# Mutating a minibinder against a bacterial anti-sigma factor

The target is a bacterial anti-sigma regulatory factor (Ser/Thr protein kinase).

Target sequence: MIRPAGDGAEYVVTCMAELPGLVAFVQRSCASVGASEETTSDVRLATEEVFTNILQHGYTEQTGPVTVQIEATPMQITVILTDDAPVFDPSDVDAPDLASDGEHRALGGLGWHLVHRVMDQVTHERGAQNGNVFTLVKRLSAGPPGSGDR

Starting binder: RREEFYRALSPEEREEIKRKFRELPPEFIREMAEVRLRKYRKYLPGFPNDRAIVILEAILWIAEQ

Predicted structure:
């Protein structure tokens, strides 16, 4: 049984019904460092898209554990999504051969294109024991000029 | 007029959308779609009948019912 790690740095989510809880975790983490509403909406959107892609393309029954870790500082927000699903290539999922007028895509099917546009860095790699690791980085554009000063 | 976007979807598409979002609160669905429409228009400008815009507007109509 997976339970939420409510210590502010890690959250485990398993299915679509748990998405509002994941979003609340993202919003709390962004608020803790003073992120703007625009930045928070970018991080939220990217996290939602990656999570739904993991459910749709990683787990065969569209449910399974995804651990979301957030490292928030006044300088940047980093979201790491880790799963136990078979490794998949996000470029194969995001292939554009029919993207402009493809068959049917629900809200979560906008793919990498939007994630890459709203985040400053997006990476994918194979996990140490199997599974996928997605890393999303957003720099805080409205950060104070004195960040790191005394 | 948002209803016209909904009626542009096939019956199968409408049912798929309803299933995927059946367990999500209507206010959450509204917020998801509104944010995505705004980002889509900002970063992926295009054709007025772009498929993603049609789907997102239809989702908003469903959420308001």
């Amino acid at each position: 049984m997976i339970r939420p790690a409510g210590d502010g740095a890690e959250y485990v989510v398993t299915c679509m019904a748990e998405l509002p809880g994941l979003v609340a975790f993202v919003q709390r983490s962004c608020a803790s460092v003073g992120a703007s509403e625009e930045t928070t909406s970018d991080v939220r959107l990217a996290t939602e898209e990656v999570f739904t892609n993991i459910l749709q393309h990683g787990y065969t029954e569209q449910t399974g554990p995804v651990t979301v870790q957030i490292e928030a500082t006044p300088m940047q927000i980093t979201v790491i999504l880790t799963d136990d699903a078979p490794v998949f290539d996000p470029s194969d999922v995001d292939a554009p051969d029919l993207a402009s007028d493809g068959e049917h895509r629900a809200l979560g099917g906008l793919g990498w294109h939007l994630v890459h546009r709203v985040m400053d860095q997006v990476t994918h790699e194979r996990g140490a024991q199997n599974g996928n690791v997605f890393t999303l980085v957003k720099r805080l554009s409205a950060g104070p000029p004195g960040s790191g000063d005394r | 007029r948002r209803e016209e976007f909904y009626r542009a979807l096939s019956p199968e598409e409408r049912e798929e959308i309803k299933r995927k979002f059946r367990e999500l609160p209507p206010e959450f669905i509204r917020e998801m779609a509104e944010v995505r429409l705004r980002k889509y228009r900002k970063y992926l400008p295009g054709f007025p009948n772009d498929r993603a815009i049609v789907i997102l507007e239809a989702i908003l109509w469903i959420a308001e019912q």

All structures and outcomes below are computed predictions, and none has been verified by measurement.

## Round 1: E16S, L24F, M32L, K42R

E16S, L24F, M32L and K42R together give a binder predicted to be far worse. In the starting design, L24 rests on the target's M16, L19 and P20, M32 meets target L19 and E48, and K42 pairs with target E38. Binder E16 has no lasting contact. The variant cannot be placed reliably, so a poor fit of the reshaped hydrophobic side chains is only a guess. The starting binder remains the working design.

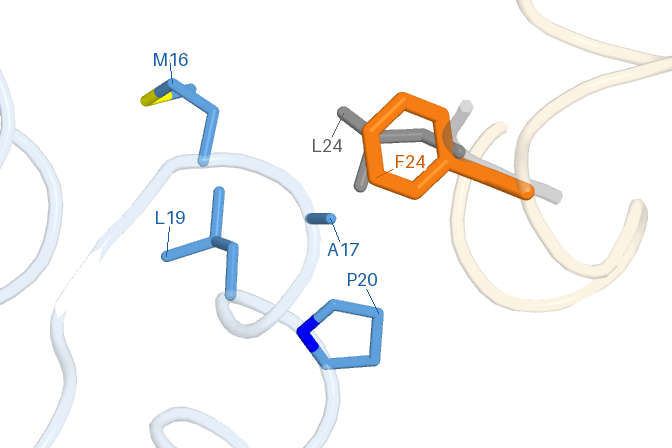
L24F beside target M16, A17, L19 and P20, with the old side chain gray, the new one orange and target residues blue. Only one of the repeated predictions is pictured each time, with dashes for its possible hydrogen bonds; some don't hold up in repeat predictions, and the text doesn't count them.

## Round 2: K20E, F28W, V35T, I55N

Introducing K20E, F28W, V35T and I55N lowers predicted affinity. Binder F28, in helix 3, sits against target L19, P20 and V23, while the other three positions only graze the target. Tryptophan may be too bulky, or asparagine may unsettle helix 4, but there is no dependable pose to check. The set is dropped.

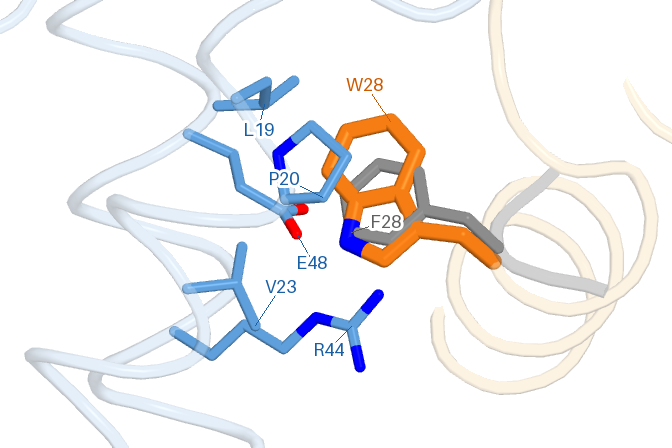
F28W overlaid on the earlier pose, near target L19, P20 and V23.

## Round 3: F28S, M32T

If F28S and M32T are introduced, binding is expected to weaken sharply. Both original side chains help cover target L19, and small polar replacements probably leave that hydrophobic surface exposed. No convincing complex emerges, and neither mutation is kept.

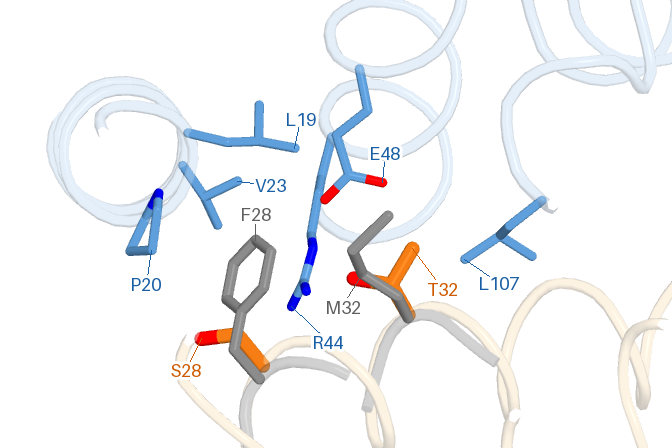
F28S and M32T overlaid on the earlier pose, near target L19, P20, V23 and E48.

## Round 4: R36I, R38W

Under R36I and R38W, the modelled interface becomes much weaker. Binder R36 lies on target L45 and forms salt bridges with its E48 and E49, while binder R38 pairs with target E38. Putting two hydrophobic groups against this acidic surface is a plausible cause, though the variant's placement is uncertain. Both arginines stay.

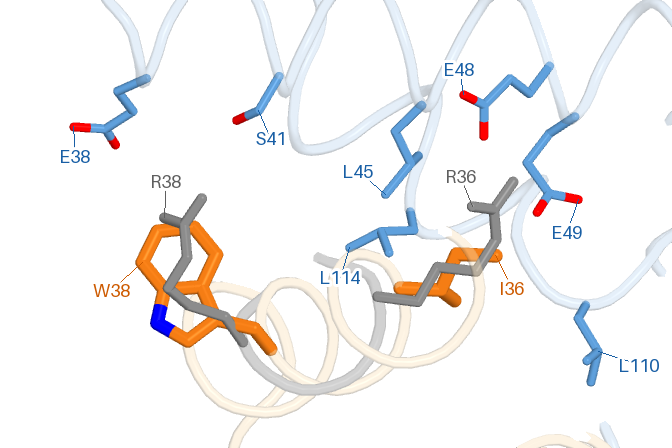
R36I and R38W with target E38, L45, E48 and E49.

## Round 5: F28Y, M32Y, R38N

F28Y, M32Y and R38N make for a worse predicted binder. The tyrosines bring bulk and hydroxyls to the patch around target L19, and asparagine lacks the charge that pairs with target E38. Without a trustworthy pose or single mutants, these effects cannot be separated. The working design is unchanged.

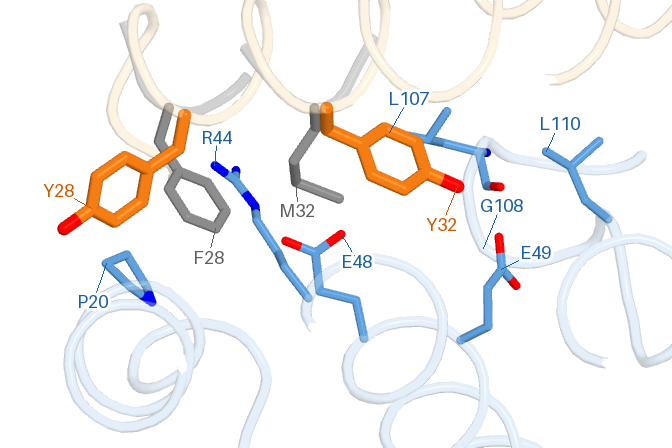
F28Y and M32Y overlaid on the earlier pose, near target P20, R44, E48 and L107.

## Round 6: V35I, R36H, L44F

Introducing V35I, R36H and L44F raises predicted affinity. Where V35 only brushes the target, I35 settles against its S41, R44 and L45. In the binder's loop, F44 extends the old contact with target L114 to H113 and R117. H36 stays on target L45 but gives up the salt bridges, and binder M32 leaves target L19. The added packing may outweigh those losses. All three mutations are carried forward.

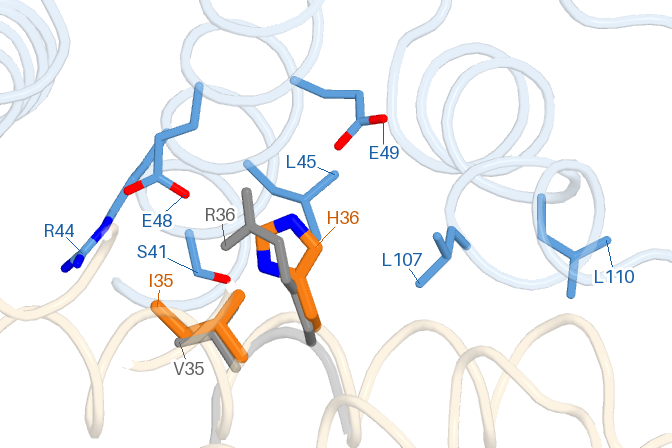
R36H and V35I with target S41, R44, L45, E48 and E49.

## Round 7: A52G, A63L

If A52G and A63L are added, binding is predicted to improve. Neither helix 4 position holds a steady contact before or after, although binder D50 now leans on target L110. Any benefit is presumably indirect, perhaps through the way the helix and its preceding loop sit. Both join the working design.

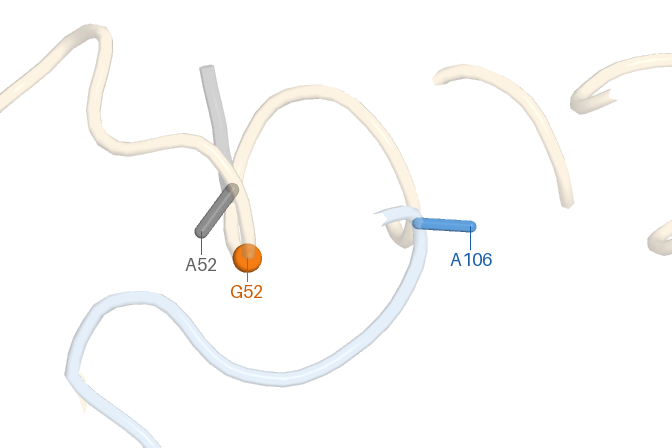
A52G near target A106.

## Round 8: Y43D

Under Y43D, the interface is expected to become far weaker. Binder Y43, at the end of helix 3, lies across target L114, R117 and V118 and makes a backbone hydrogen bond to that arginine. With aspartate, no reliable pose remains. A short, charged side chain probably cannot replace a ring on this largely nonpolar surface, and Y43 stays.

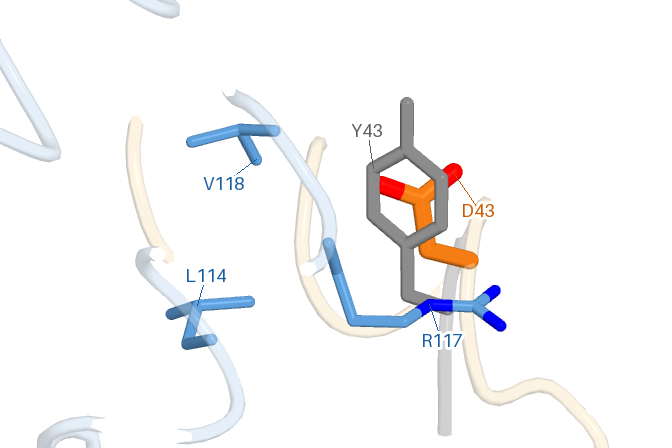
Y43D with target L114, R117 and V118.

## Round 9: R1S

R1S gives a better predicted binder. The binder's first residue has no stable target contact in either form. Binder F21 picks up target M16 elsewhere, but the contacts do not explain how the terminus would matter. S1 is kept.

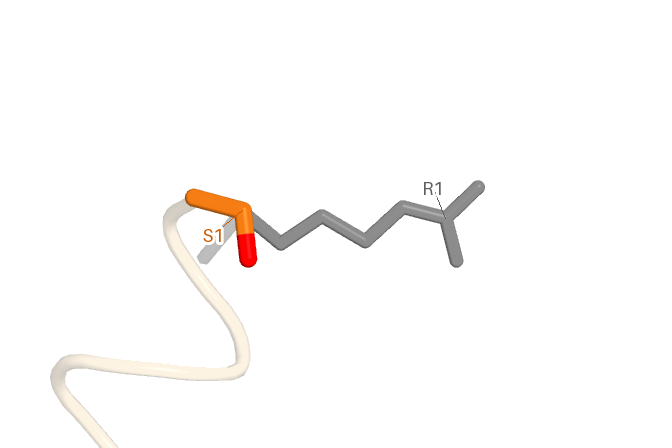
R1S, with no target residue close enough to draw.

## Round 10: K20L, E31D, I35V, H36R

Introducing K20L, E31D, I35V and H36R leaves predicted affinity about the same. R36 recovers its salt bridges to target E48 and E49, D31 keeps the one to target R44, and position 20 stays peripheral. Meanwhile, packing loosens at positions 31 and 35, and binder F21, Y40 and F47 lose contacts with target M16, G111 and L110, respectively. Gains and losses may cancel, so extra salt bridges are no guarantee of progress. Nothing is adopted.

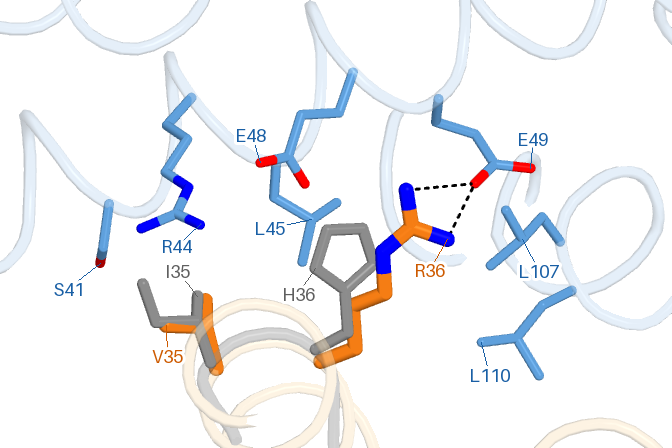
H36R and I35V with target R44, L45, E48 and E49.

## Round 11: K18D, D50H

If K18D and D50H are introduced, modelled binding stays roughly level. Binder position 18 makes no steady contact. In the loop, H50 still touches target L110 but loses aspartate's hydrogen bond to that backbone and its contact with target G109. Elsewhere, binder R19 gains a hydrogen bond to target Q62, while F21 and L24 let go of target M16 and A17. This looks like an even trade, and the working design stands.

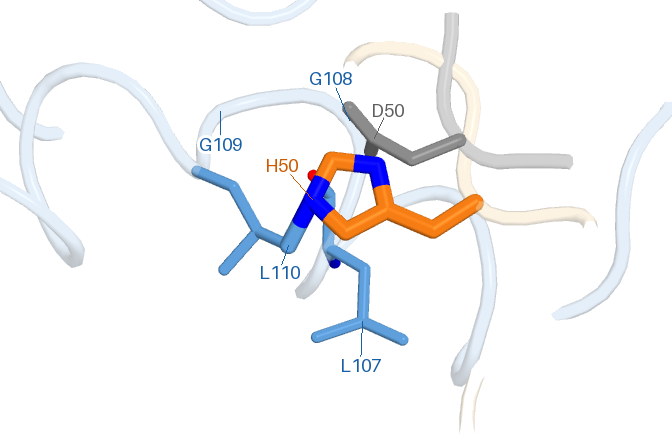
D50H beside target L107, G108, G109 and L110.

## Round 12: K18D, F44M, D50H, G52S

Under K18D, F44M, D50H and G52S, the predicted interface becomes stronger. The binder shifts, and H50 lies along target A106, L107 and L110, hydrogen bonding to the L107 backbone. M44 keeps target L110, H113 and L114 but releases R117. S52 skims target L110, D18 stays clear, and binder E23 replaces F21 on target M16.

Since K18D and D50H were neutral as a pair, F44M, G52S or both seem to make the difference, possibly by letting the loop reseat. All four are kept.

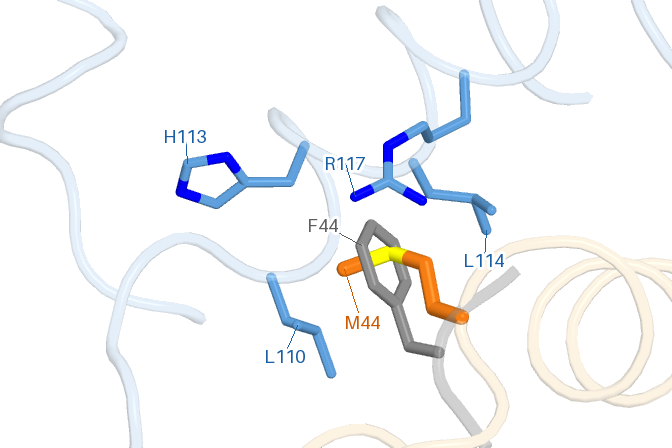
F44M with target L110, H113, L114 and R117.

## Round 13: I35N, R51T, S52K

I35N, R51T and S52K yield a binder predicted to be better. From helix 4, K52 forms a salt bridge with target E49 and rests against target D94. N35 trades packing on target R44 for a hydrogen bond to the target's S41 backbone. T51 largely withdraws from target R105, and binder E31 loses its packing on target R44. The new polar contacts plausibly outweigh these losses, though no mutation is isolated. The set goes forward.

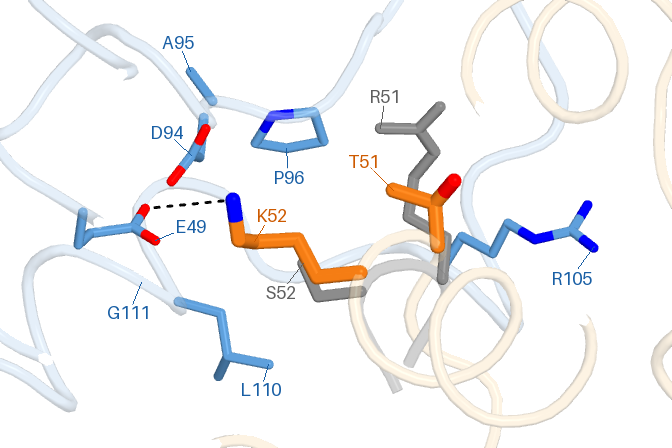
S52K and R51T with target E49, D94 and R105.

## Round 14: D18K, M44L, H50P

Introducing D18K, M44L and H50P greatly reduces computed affinity. P50 loses both the hydrogen bond to target L107 and the contact with target L110. L44 touches target L114 and R117 but no longer L110 or H113, and binder I53 also leaves target L110. Position 18 remains out of contact. Uncovering that leucine is a likely cause, and the mutations are discarded.

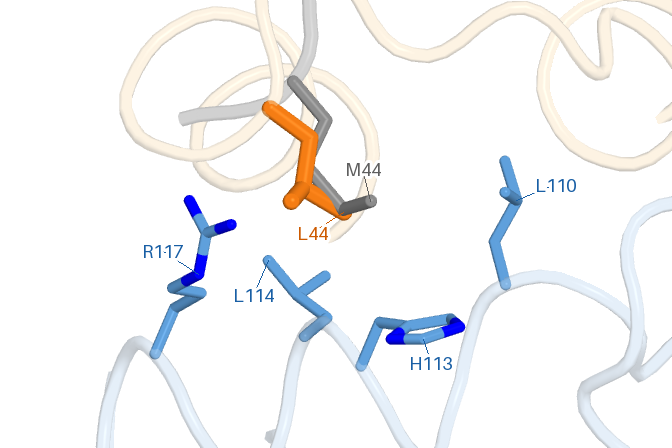
M44L with target L110, H113, L114 and R117.

## Round 15: E13L, P25A, Y43F

If E13L, P25A and Y43F are introduced, binding is predicted to weaken greatly. F43 preserves the tyrosine's contacts. However, L13 loses the salt bridge from helix 2 to target R105, A25 loses a glancing touch on target P20, and binder I53 comes off target L110. The salt bridge is a reasonable suspect, but a role for the tyrosine hydroxyl cannot be excluded. None is retained.

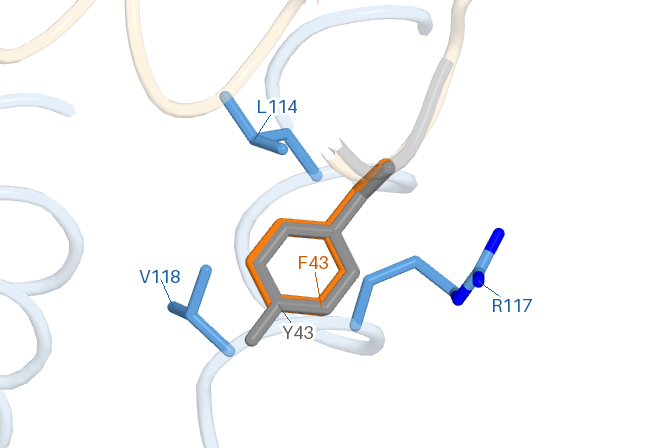
Y43F with target L114, R117 and V118.

## Round 16: Y43A

Under Y43A, the computed interface becomes much weaker. Alanine is too short to span target L114, R117 and V118, and the binder has no well-defined placement. Because no charge is added, this suggests that losing the large side chain is enough to account for round 8 as well. Y43 stays.

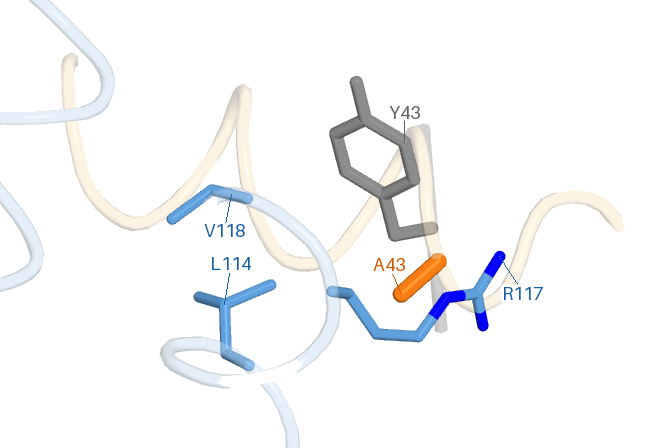
Y43A overlaid on the earlier pose, with target L114, R117 and V118.

## Round 17: E31Q, M44I, T51Y, K52Y

E31Q, M44I, T51Y and K52Y produce a far worse predicted binder. Q31 and Y52 give up the salt bridges to target R44 and E49, and I44 merely grazes target R117. The pose moves, with binder E23 and I53 leaving target M16 and L110. Y51 does reach target A106, and Y52 target L110 and G111, but this apparently cannot replace the lost charge pairs and methionine packing. The set is dropped.

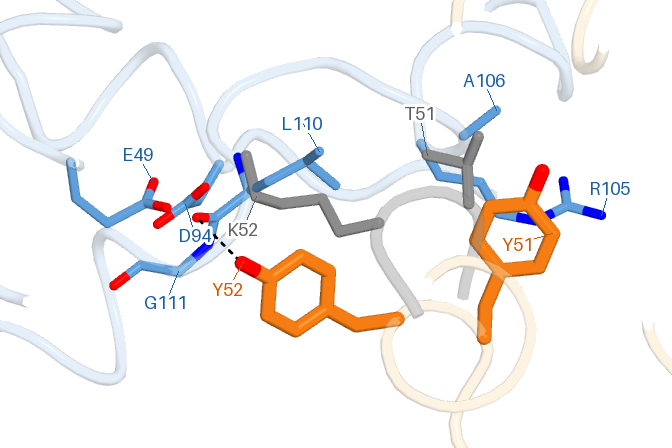
K52Y and T51Y with target E49, D94, A106 and L110.

## Round 18: R19Q

Introducing R19Q leaves expected affinity essentially unchanged. Binder R19, in helix 2, only flanks target Q56 and Q62, and glutamine makes no lasting contact, so there is probably little to lose. The working design keeps R19.

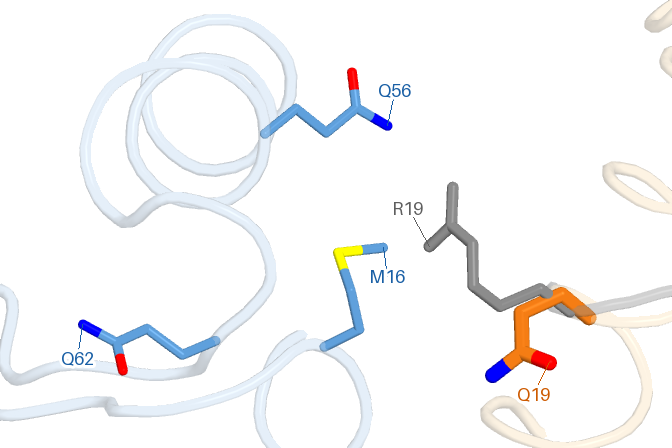
R19Q near target M16, Q56 and Q62.

## Round 19: E13I, E23K, L24I, Y43V

If E13I, E23K, L24I and Y43V are introduced, modelled binding falls steeply. The mutations remove the charge partner of target R105, alter both residues resting on target M16, and take away the ring at binder position 43. No credible pose results. Rounds 8 and 16 suggest Y43V could suffice, although the others may contribute. All are rejected.

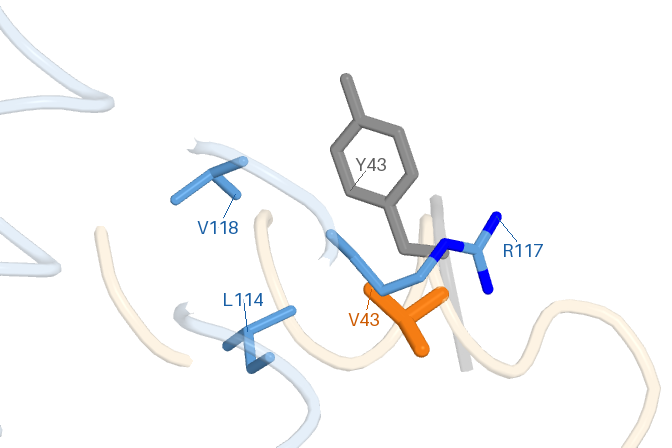
Y43V overlaid on the earlier pose, with target L114, R117 and V118.

## The final design and what this target wants

The best design is the one from round 13, predicted to be far better than the start and to have a confidently modelled interface. It carries R1S, K18D, V35N, R36H, L44M, D50H, R51T, A52K and A63L.

Final sequence: SREEFYRALSPEEREEIDRKFRELPPEFIREMAENHLRKYRKYMPGFPNHTKIVILEAILWILEQ

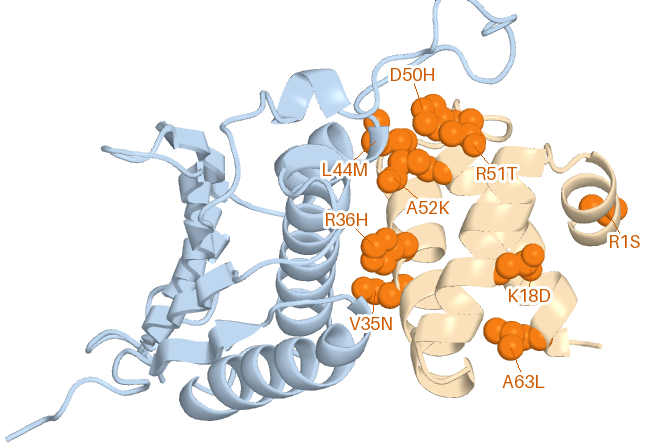
The final complex, with the target pale blue, the binder pale orange and side chains that differ from the start as orange spheres.

The predictions most clearly favor a large aromatic side chain at binder position 43, over target L114, R117 and V118, with tyrosine the best supported. They also favor keeping binder L24 and F28 on the hydrophobic patch of target M16, L19, P20 and V23, with binder M32 alongside, though that evidence comes from grouped mutations. Target L110 is best kept covered, here by binder Y40, M44, F47, H50 and I53. A flexible hydrophobic residue at 44 and a hydrogen-bonding residue at 50 appear to suit this region together.

Around these patches, the predictions favor complementary charges: binder K39 and K42 at target E38, K39 also at target D42, K52 at target E49, and binder E13 and E31 at target R105 and R44. Binder positions 35 and 36 accept more than one kind of side chain, and R19 appears dispensable.

The changes to avoid, on these predictions, are shrinking Y43, making 28 and 32 both small and polar, putting hydrophobic residues at both 36 and 38, and combinations that pull the binder off target L110 while also removing its polar contacts.